# Editing a nanobody against an LprI domain protein

The target is a lysozyme inhibitor LprI N-terminal domain-containing protein from Burkholderia.

Target sequence: MSGNRVMLRWYDETILVLKKIEPQEEPVPTFACAKAVLLTERVICGSFDLAGLDKSVDFSYRQALREARQNPADVVEIRRQQSAWLGERNRCGSDADCIQAAMKRQLEWYASKSF

Starting nanobody, numbered sequentially rather than by an antibody scheme: QVQLQESGGGLVQAGGSLRLSCAASGNTDNILIMGWYRQAPGKEREFVAGITSSGSTKYADSVKGRFTISRDNAKNTVYLQMNSLKPEDTAVYYCAVIPLTGNVPNPMYTYWGQGTQVTVSS

Predicted starting complex, target first:
């Protein structure tokens, strides 16, 4: 829950600084936000946390494929799991909590393959 | 950075019980998996039990039915209840966690504790 965002709190000149987001900075997921038509994609494009989780899922997917590249059955399993998960994520619609939970579950799936 | 502190090891007679604990501190906002490995003298470190943040569990065949893993997400603490202990359970038990760090190149890095000795006498 502790964000990496800059927080300015004024009551007696106390300032909490976590992470500075530059004024022109926008969330950058793995897909083109200009072409996003799904409600789920639009929500991700407006959220630094969800865009970050999106990148983490994509990184984990690509890493899993690289590690399995010599085993066709594992590659099929990974591709099938990722595709099914994408459907689950998109069924969240615009519910940001649902989207976040789906992303964390998929990251757990990738982590559990190596644990 | 995640720091792990194990506790609960010790000497126990065969048939007895022990409860291991491992508390995670530091950057613990999202810990995806917590679990336990063990290493007996002269052997490779082996998986014992793991639990996801959603509560899904896995156990090594050698401990199924005797060991129970649980986790308190609010405290970032994982527990291993070890019942019906046998001399072959003697080992150093290591806590392991995989946290999520959403902005780093290696989101799935495993962190290890220093280990706690469990000795089961016959």
């Amino acid at each position: 829950m502790s964000g990496n965002r800059v927080m300015l709190r004024w009551y007696d000149e106390t300032i909490l600084v976590l992470k500075k987001i530059e004024p022109q900075e926008e969330p950058v997921p793995t897909f083109a936000c200009a072409k996003a038509v799904l409600l789920t994609e639009r929500v991700i494009c407006g959220s630094f946390d969800l865009a970050g989780l999106d990148k983490s899922v994509d990184f984990s997917y690509r890493q899993a494929l690289r590690e399995a590249r010599q085993n066709p059955a594992d590659v099929v399993e990974i591709r099938r799991q990722q595709s099914a998960w994408l459907g689950e994520r998109n069924r969240c619609g615009s519910d940001a909590d649902c989207i976040q939970a789906a992303m964390k579950r998929q990251l757990e799936w990738y982590a559990s393959k190596s644990f | 950075q995640v720091q792990l502190q194990e506790s609960g090891g010790g000497l126990v007679q065969a048939g007895g019980s022990l409860r291991l604990s491992c508390a995670a501190s530091g950057n613990t906002d999202n810990i995806l998996i917590m679990g336990w490995y063990r290493q007996a003298p002269g052997k490779e470190r082996e998986f014992v039990a793991g639990i996801t943040s959603s509560g899904s569990t896995k156990y090594a065949d050698s401990v199924k039915g005797r060991f129970t893993i649980s986790r308190d997400n609010a405290k970032n603490t994982v527990y291993l209840q070890m019942n019906s202990l046998k001399p072959e359970d003697t080992a150093v038990y290591y806590c392991a966690v995989i946290p999520l760090t959403g902005n780093v190149p290696n989101p799935m890095y495993t962190y290890w504790g220093q280990g706690t000795q469990v000795t089961v006498s016959s």

Every structure and binding outcome here is a computed prediction, with nothing measured at the bench.

1. What is the predicted net effect of T52R and S53Y? In the binder's CDR2, T52 grazes the target's E108, while S53 hydrogen bonds to it through both backbone and side chain. The result is a large loss. The variant has no reliable bound pose, perhaps because two bulky side chains crowd a close polar contact.

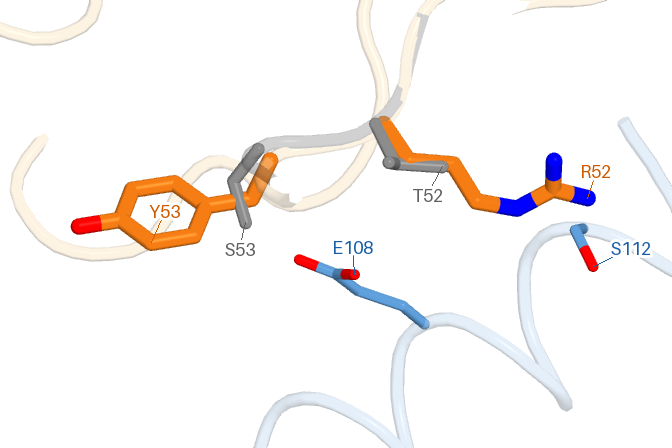
T52R and S53Y overlaid on the earlier pose near target E108 and S112, with old side chains gray, new ones orange and target residues blue. Only one of the repeated predictions is pictured each time, with dashes for its possible hydrogen bonds; the description keeps to bonds found in a majority of the models.

2. Would L32M, T52K, A96D and P105L strengthen the grip? L32 in CDR1 rests against target L107, E108 and A111, and T52 skims E108. In CDR3, A96 meets target F115 and P105 brushes F59. No, predicted binding falls sharply, and no convincing complex forms. A charge beside the F115 ring is one suspect among four edits.

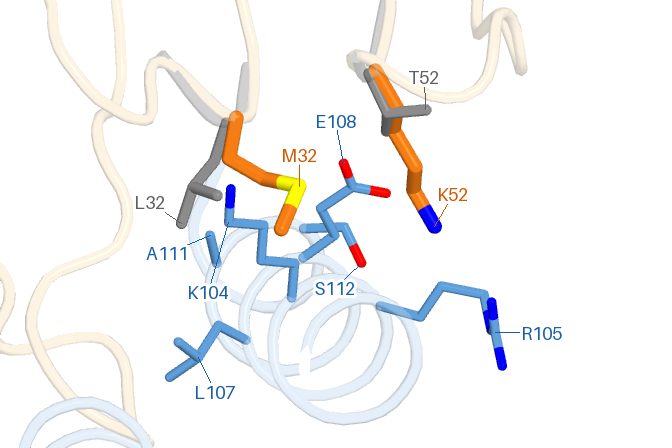
L32M and T52K overlaid on the earlier pose near target L107, E108 and A111.

3. How does a variant with L32Y, A96V, G102F and P105S stack up against the baseline? L32, A96 and P105 have the contacts just described, and G102 in CDR3 has no lasting partner. It is predicted to land far behind, with its placement uncertain. Added bulk at 32 or 96 may not fit, though neither edit is isolated.

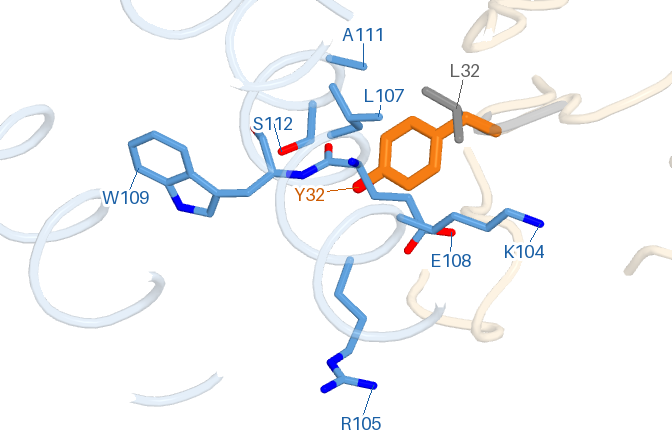
L32Y overlaid on the earlier pose near target L107, E108 and A111.

4. What does M108L do to binding? The binder's M108, in CDR3, lies against L107 and A111 on a target helix. Predicted binding strengthens, and the edit joins the baseline. Leucine keeps A111 and trades L107 for target S60 and Y110. Its branched, less flexible side chain probably suits this largely nonpolar patch.

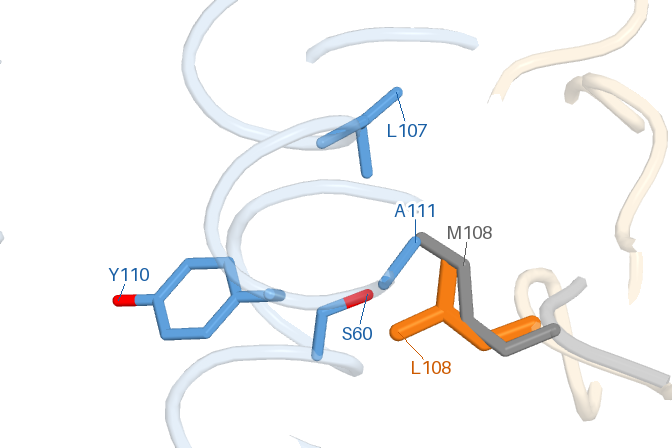
M108L with target S60, L107, Y110 and A111.

5. What net change comes from V104P and P105Y? In CDR3, V104 has no stable contact and P105 only skims target F59. The prediction is a gain, so both carry forward. P104 now leans on target K55 and Y105 still just brushes F59, while binder L108 loses target S60. Moving the proline may shape the loop more favorably, but the pair shares the credit.

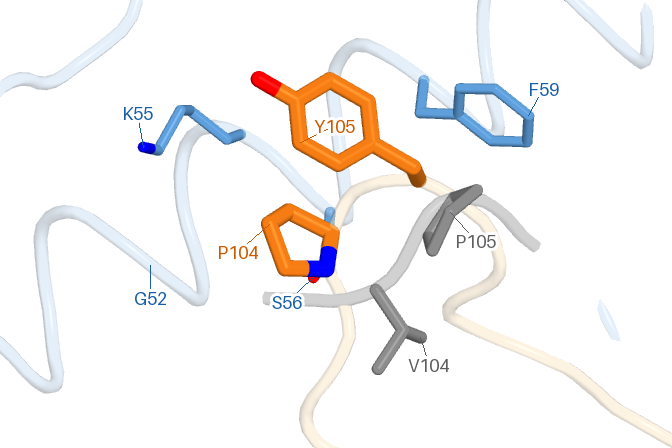
V104P and P105Y with target K55, S56 and F59.

6. Would I33V, L100I, L108F and Y109A tighten binding? I33 in CDR1 touches target A111, S112 and F115. In CDR3, L100 meets target L107, L108 meets Y110 and A111, and Y109 has no regular partner. No, the modelled grip is much weaker. V33 and I100 keep the old contacts, F108 adds target S60 and L107, and binder K58 bonds to the F115 backbone. However, binder A96 loses F115 and I98 loses A111, suggesting that the combination unsettles the nonpolar core.

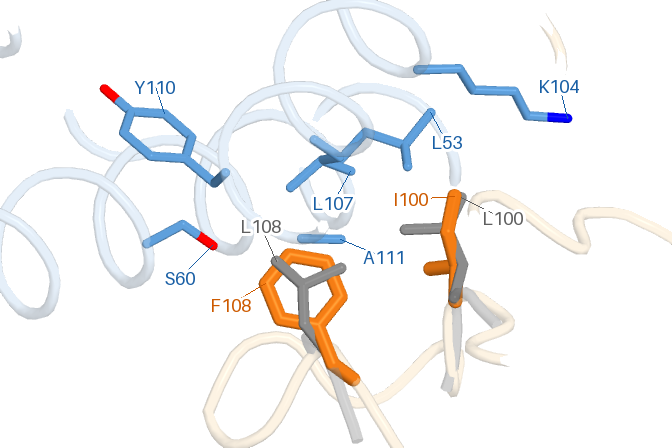
L108F and L100I with target S60, L107, Y110 and A111.

7. Where does I33V alone stand against the baseline? I33 sits against target A111, S112 and F115. The prediction puts it behind. Valine keeps all three partners, binder L32 gains A111 and K58 bonds to the F115 backbone, but A96 again loses F115. With these neighbors, removing one carbon may loosen the fit around the ring.

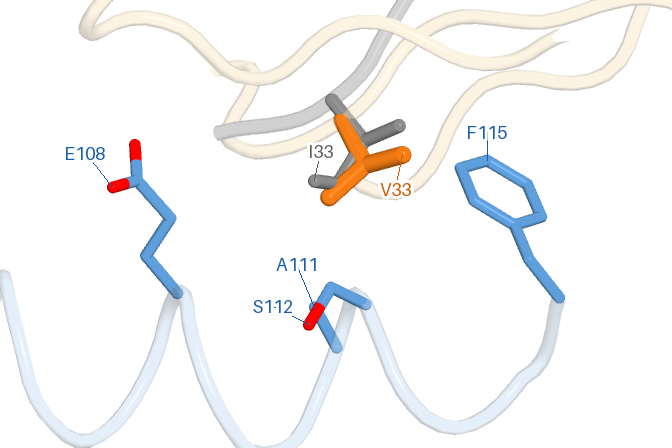
I33V with target A111, S112 and F115.

8. What does S53R do to binding? S53 in CDR2 hydrogen bonds to target E108. Predicted binding weakens drastically, and no dependable pose emerges. Arginine complements glutamate in charge, but it is probably too long to replace a small hydroxyl at such close range.

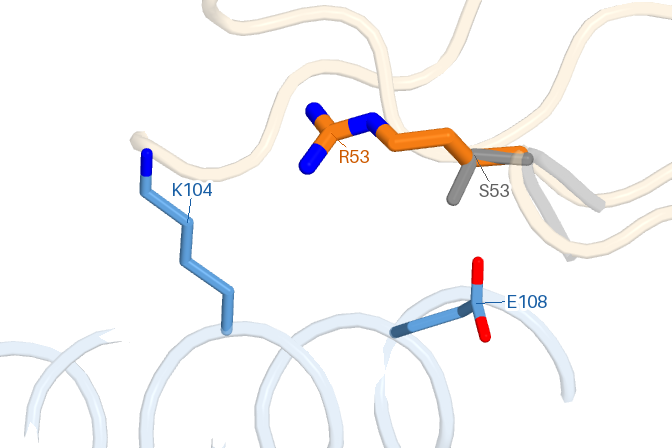
S53R overlaid on the earlier pose near target K104 and E108.

9. What is the net effect of L100I? L100 in CDR3 rests on target L107. The prediction is a loss. Isoleucine keeps L107 and also reaches target L53 and K104, so the contacts don't explain the result. Branching next to the backbone may suit this loop less well.

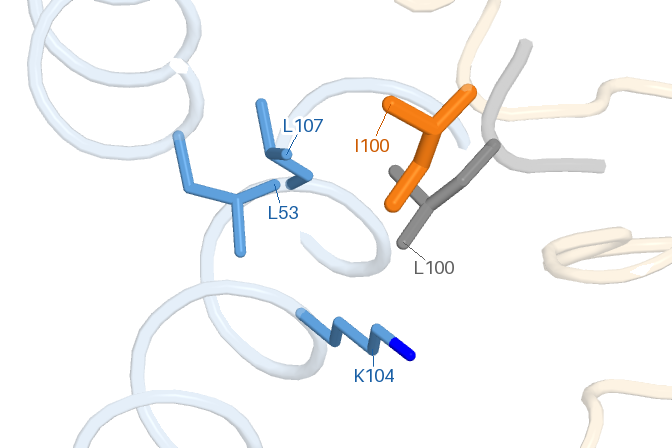
L100I with target L53, K104 and L107.

10. Would S53N improve the hold? The binder's serine uses both its backbone and its hydroxyl to bond to target E108. No, the predicted hold is far weaker, and the binder cannot be placed with confidence. Even a modestly larger hydrogen bond donor fails, suggesting that serine's size and geometry matter.

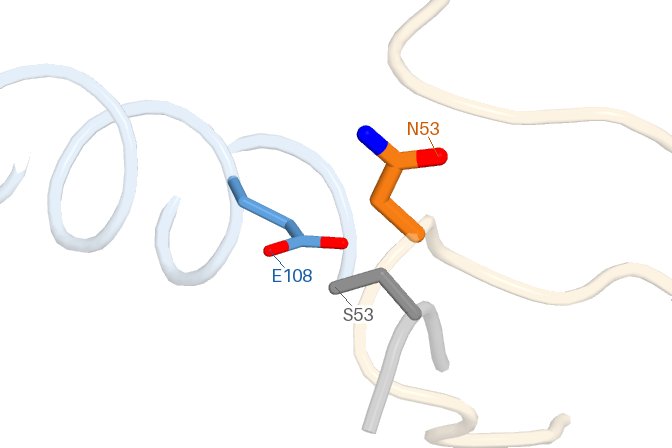
S53N with target E108.

11. How does a variant with I33V, G50Y, G102P and N103D compare with the baseline? I33 contacts target A111, S112 and F115, and G50 in CDR2 grazes F115. In CDR3, G102 has no steady partner and N103 skims target S56. The variant is predicted to come out ahead, and all four edits stay. V33 keeps its partners, Y50 lies against S112 and F115, and P102 and D103 make no lasting contact. Binder L32 gains A111, S54 adds a backbone bond to E108, and L100 shifts from target L107 to L53, while N30 loses its bond to K104. Tyrosine may fill space around F115 and offset the smaller valine, though no variant tests G50Y alone.

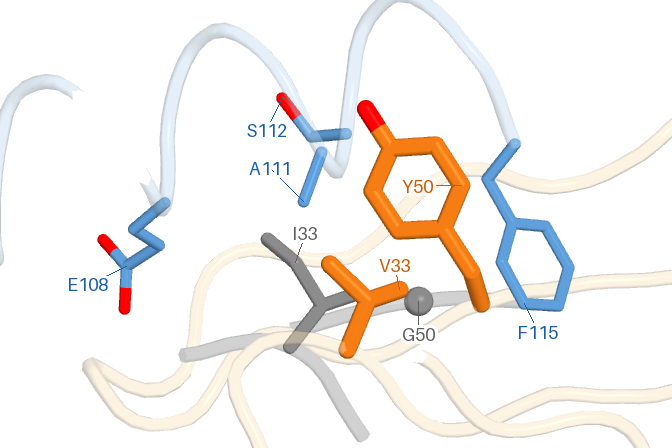
I33V and G50Y with target A111, S112 and F115.

12. What does T101G do to binding? T101 in CDR3 has no consistent contact with the target. Predicted binding strengthens, and the edit enters the baseline. Glycine has no partner either, but binder T52 gains a hydrogen bond to target E108, and L100 returns from target L53 to L107. The extra backbone freedom probably lets the binder settle more comfortably.

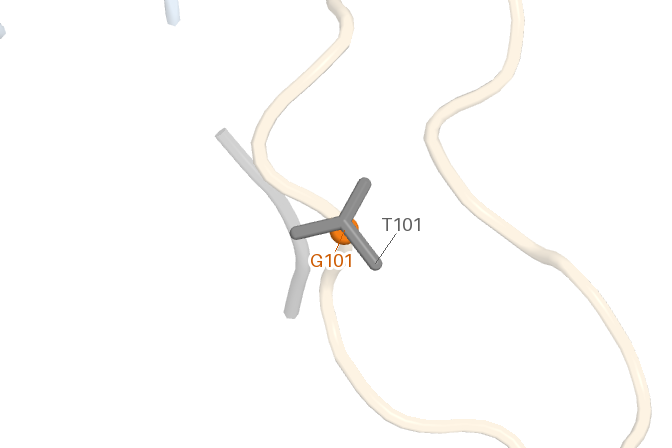
T101G, with no target residue close enough to draw.

13. What net change follows from L100Q? The binder's L100 now lies against target K104 and L107. The computed result is a loss. Glutamine keeps only L107, and binder T52 loses its bond to E108. A polar amide likely matches this patch less well than leucine does.

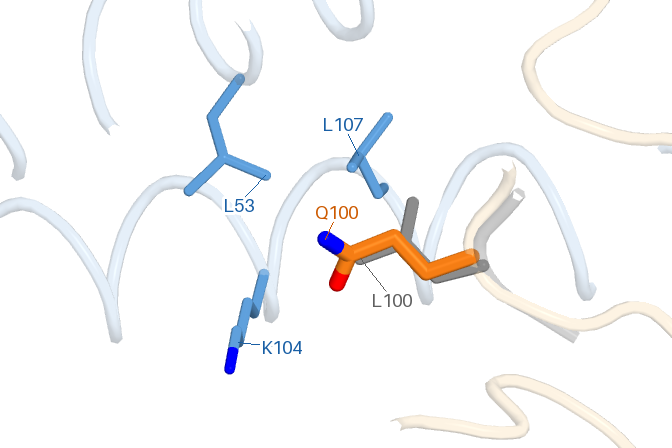
L100Q with target L53, K104 and L107.

14. Would L32Q and Y50V strengthen the grip? L32 spans target L107, E108 and A111, while Y50 covers S112 and F115. No, the predicted grip weakens greatly. Q32 touches E108 and bonds to its backbone but gives up L107 and A111. V50 retains only F115, and binder T52 loses its E108 bond. The new hydrogen bond apparently cannot repay the lost coverage.

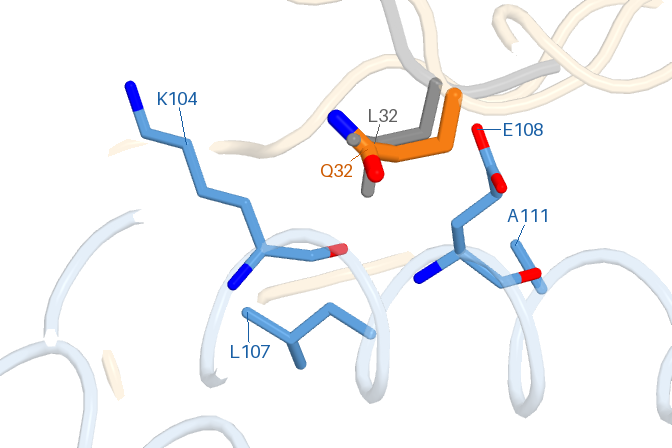
L32Q with target L107, E108 and A111.

15. How does N30D stack up against the baseline? N30 in CDR1 only brushes target K104. The two are predicted to be roughly level, so the baseline keeps asparagine. Aspartate settles against K104 and forms a salt bridge, but the cost of shedding water from both charges may cancel the benefit.

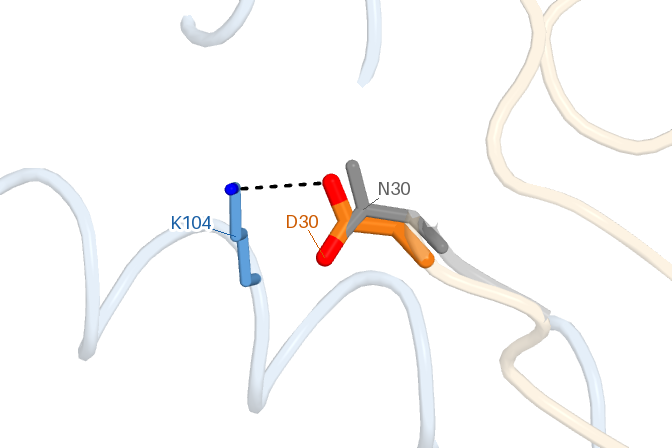
N30D with target K104.

16. What does L32T do to binding? L32 in CDR1 lies across target L107, E108 and A111. Predicted binding drops steeply. Threonine reaches only E108, and although binder N30 regains its bond to K104, T52 loses its bond to E108. This single edit suggests that leucine's nonpolar reach is important here.

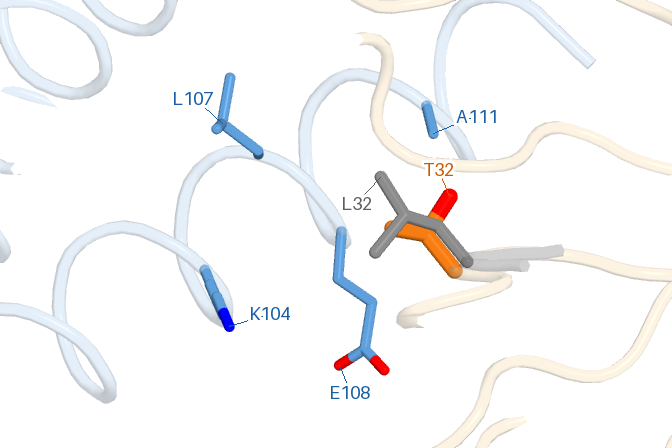
L32T with target L107, E108 and A111.

17. What is the net effect of M34D, G35A, I98Y and Y105L? M34 and G35 in CDR1 skim target F115. In CDR3, I98 presses against target A111 and F115, and Y105 grazes K55 and F59. The prediction is a large loss, without a trustworthy pose. Position 34 usually points into a nanobody's core, where aspartate could disturb the fold, and the larger residues at 35 and 98 could crowd F115.

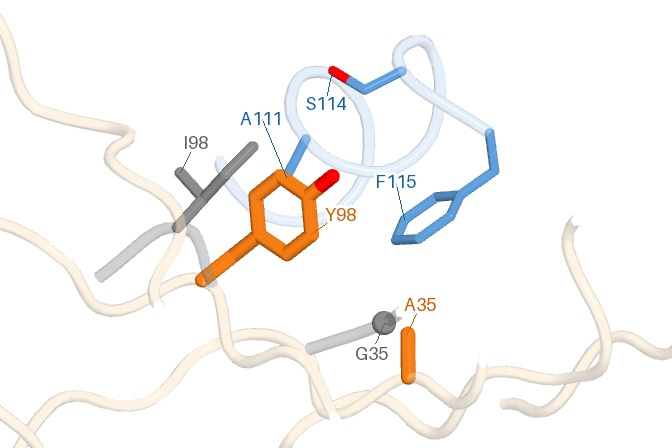
I98Y and G35A with target A111, S114 and F115.

18. Would V33K, S53T, L100N and P107A improve binding? V33 touches target A111, S112 and F115, and S53 bonds to E108. In CDR3, L100 meets target K104 and L107, and P107 rests on S56 and F59. No, predicted binding is far weaker, and no clear pose remains. Putting charged or polar groups into two nonpolar contacts while changing the sensitive serine offers several possible causes.

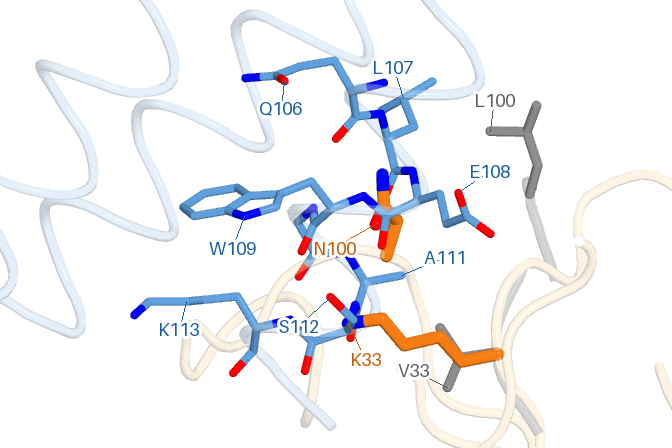
V33K and L100N overlaid on the earlier pose near target L107, E108, A111 and S112.

The best design overall is variant 12, which carries I33V, G50Y, T101G, G102P, N103D, V104P, P105Y and M108L. It has a confidently modelled interface and is predicted to bind far better than the starting nanobody.

Final sequence: QVQLQESGGGLVQAGGSLRLSCAASGNTDNILVMGWYRQAPGKEREFVAYITSSGSTKYADSVKGRFTISRDNAKNTVYLQMNSLKPEDTAVYYCAVIPLGPDPYNPLYTYWGQGTQVTVSS

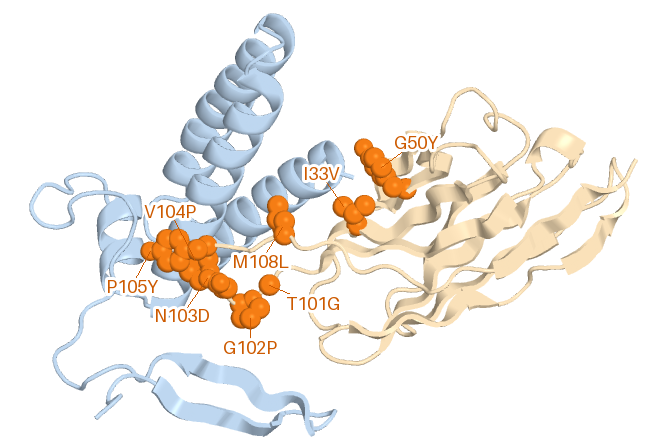
The final complex, with the target pale blue, the binder pale orange and side chains that differ from the start as orange spheres.

The predictions favor a binder that surrounds the target's terminal F115 with nonpolar and aromatic side chains. Binder V33, Y50, A96 and I98 do this alongside framework residues F47 and Y37, the latter also bonding to the F115 backbone. Valine at 33 appears to depend on context, since it loses ground alone and succeeds only in the combination that includes Y50.

At target E108, the predictions favor small hydroxyl side chains, supplied by binder T52, S53 and S54. The neighboring helix surface, including target L107, Y110 and A111, suits leucines at binder positions 32, 100 and 108. Binder prolines 104 and 107 meet target K55, S56 and F59, and glycine at 101 seems to help indirectly.

The modelled results argue against enlarging binder S53, putting polar residues at 32 or 100, or swapping L100 for isoleucine. Added charge or bulk at 34, 35, 96 and 98 is also suspect, though tested only in combinations. A salt bridge to target K104 brings no clear predicted gain, so preserving the fit around target F115 and E108 looks more useful than adding contacts.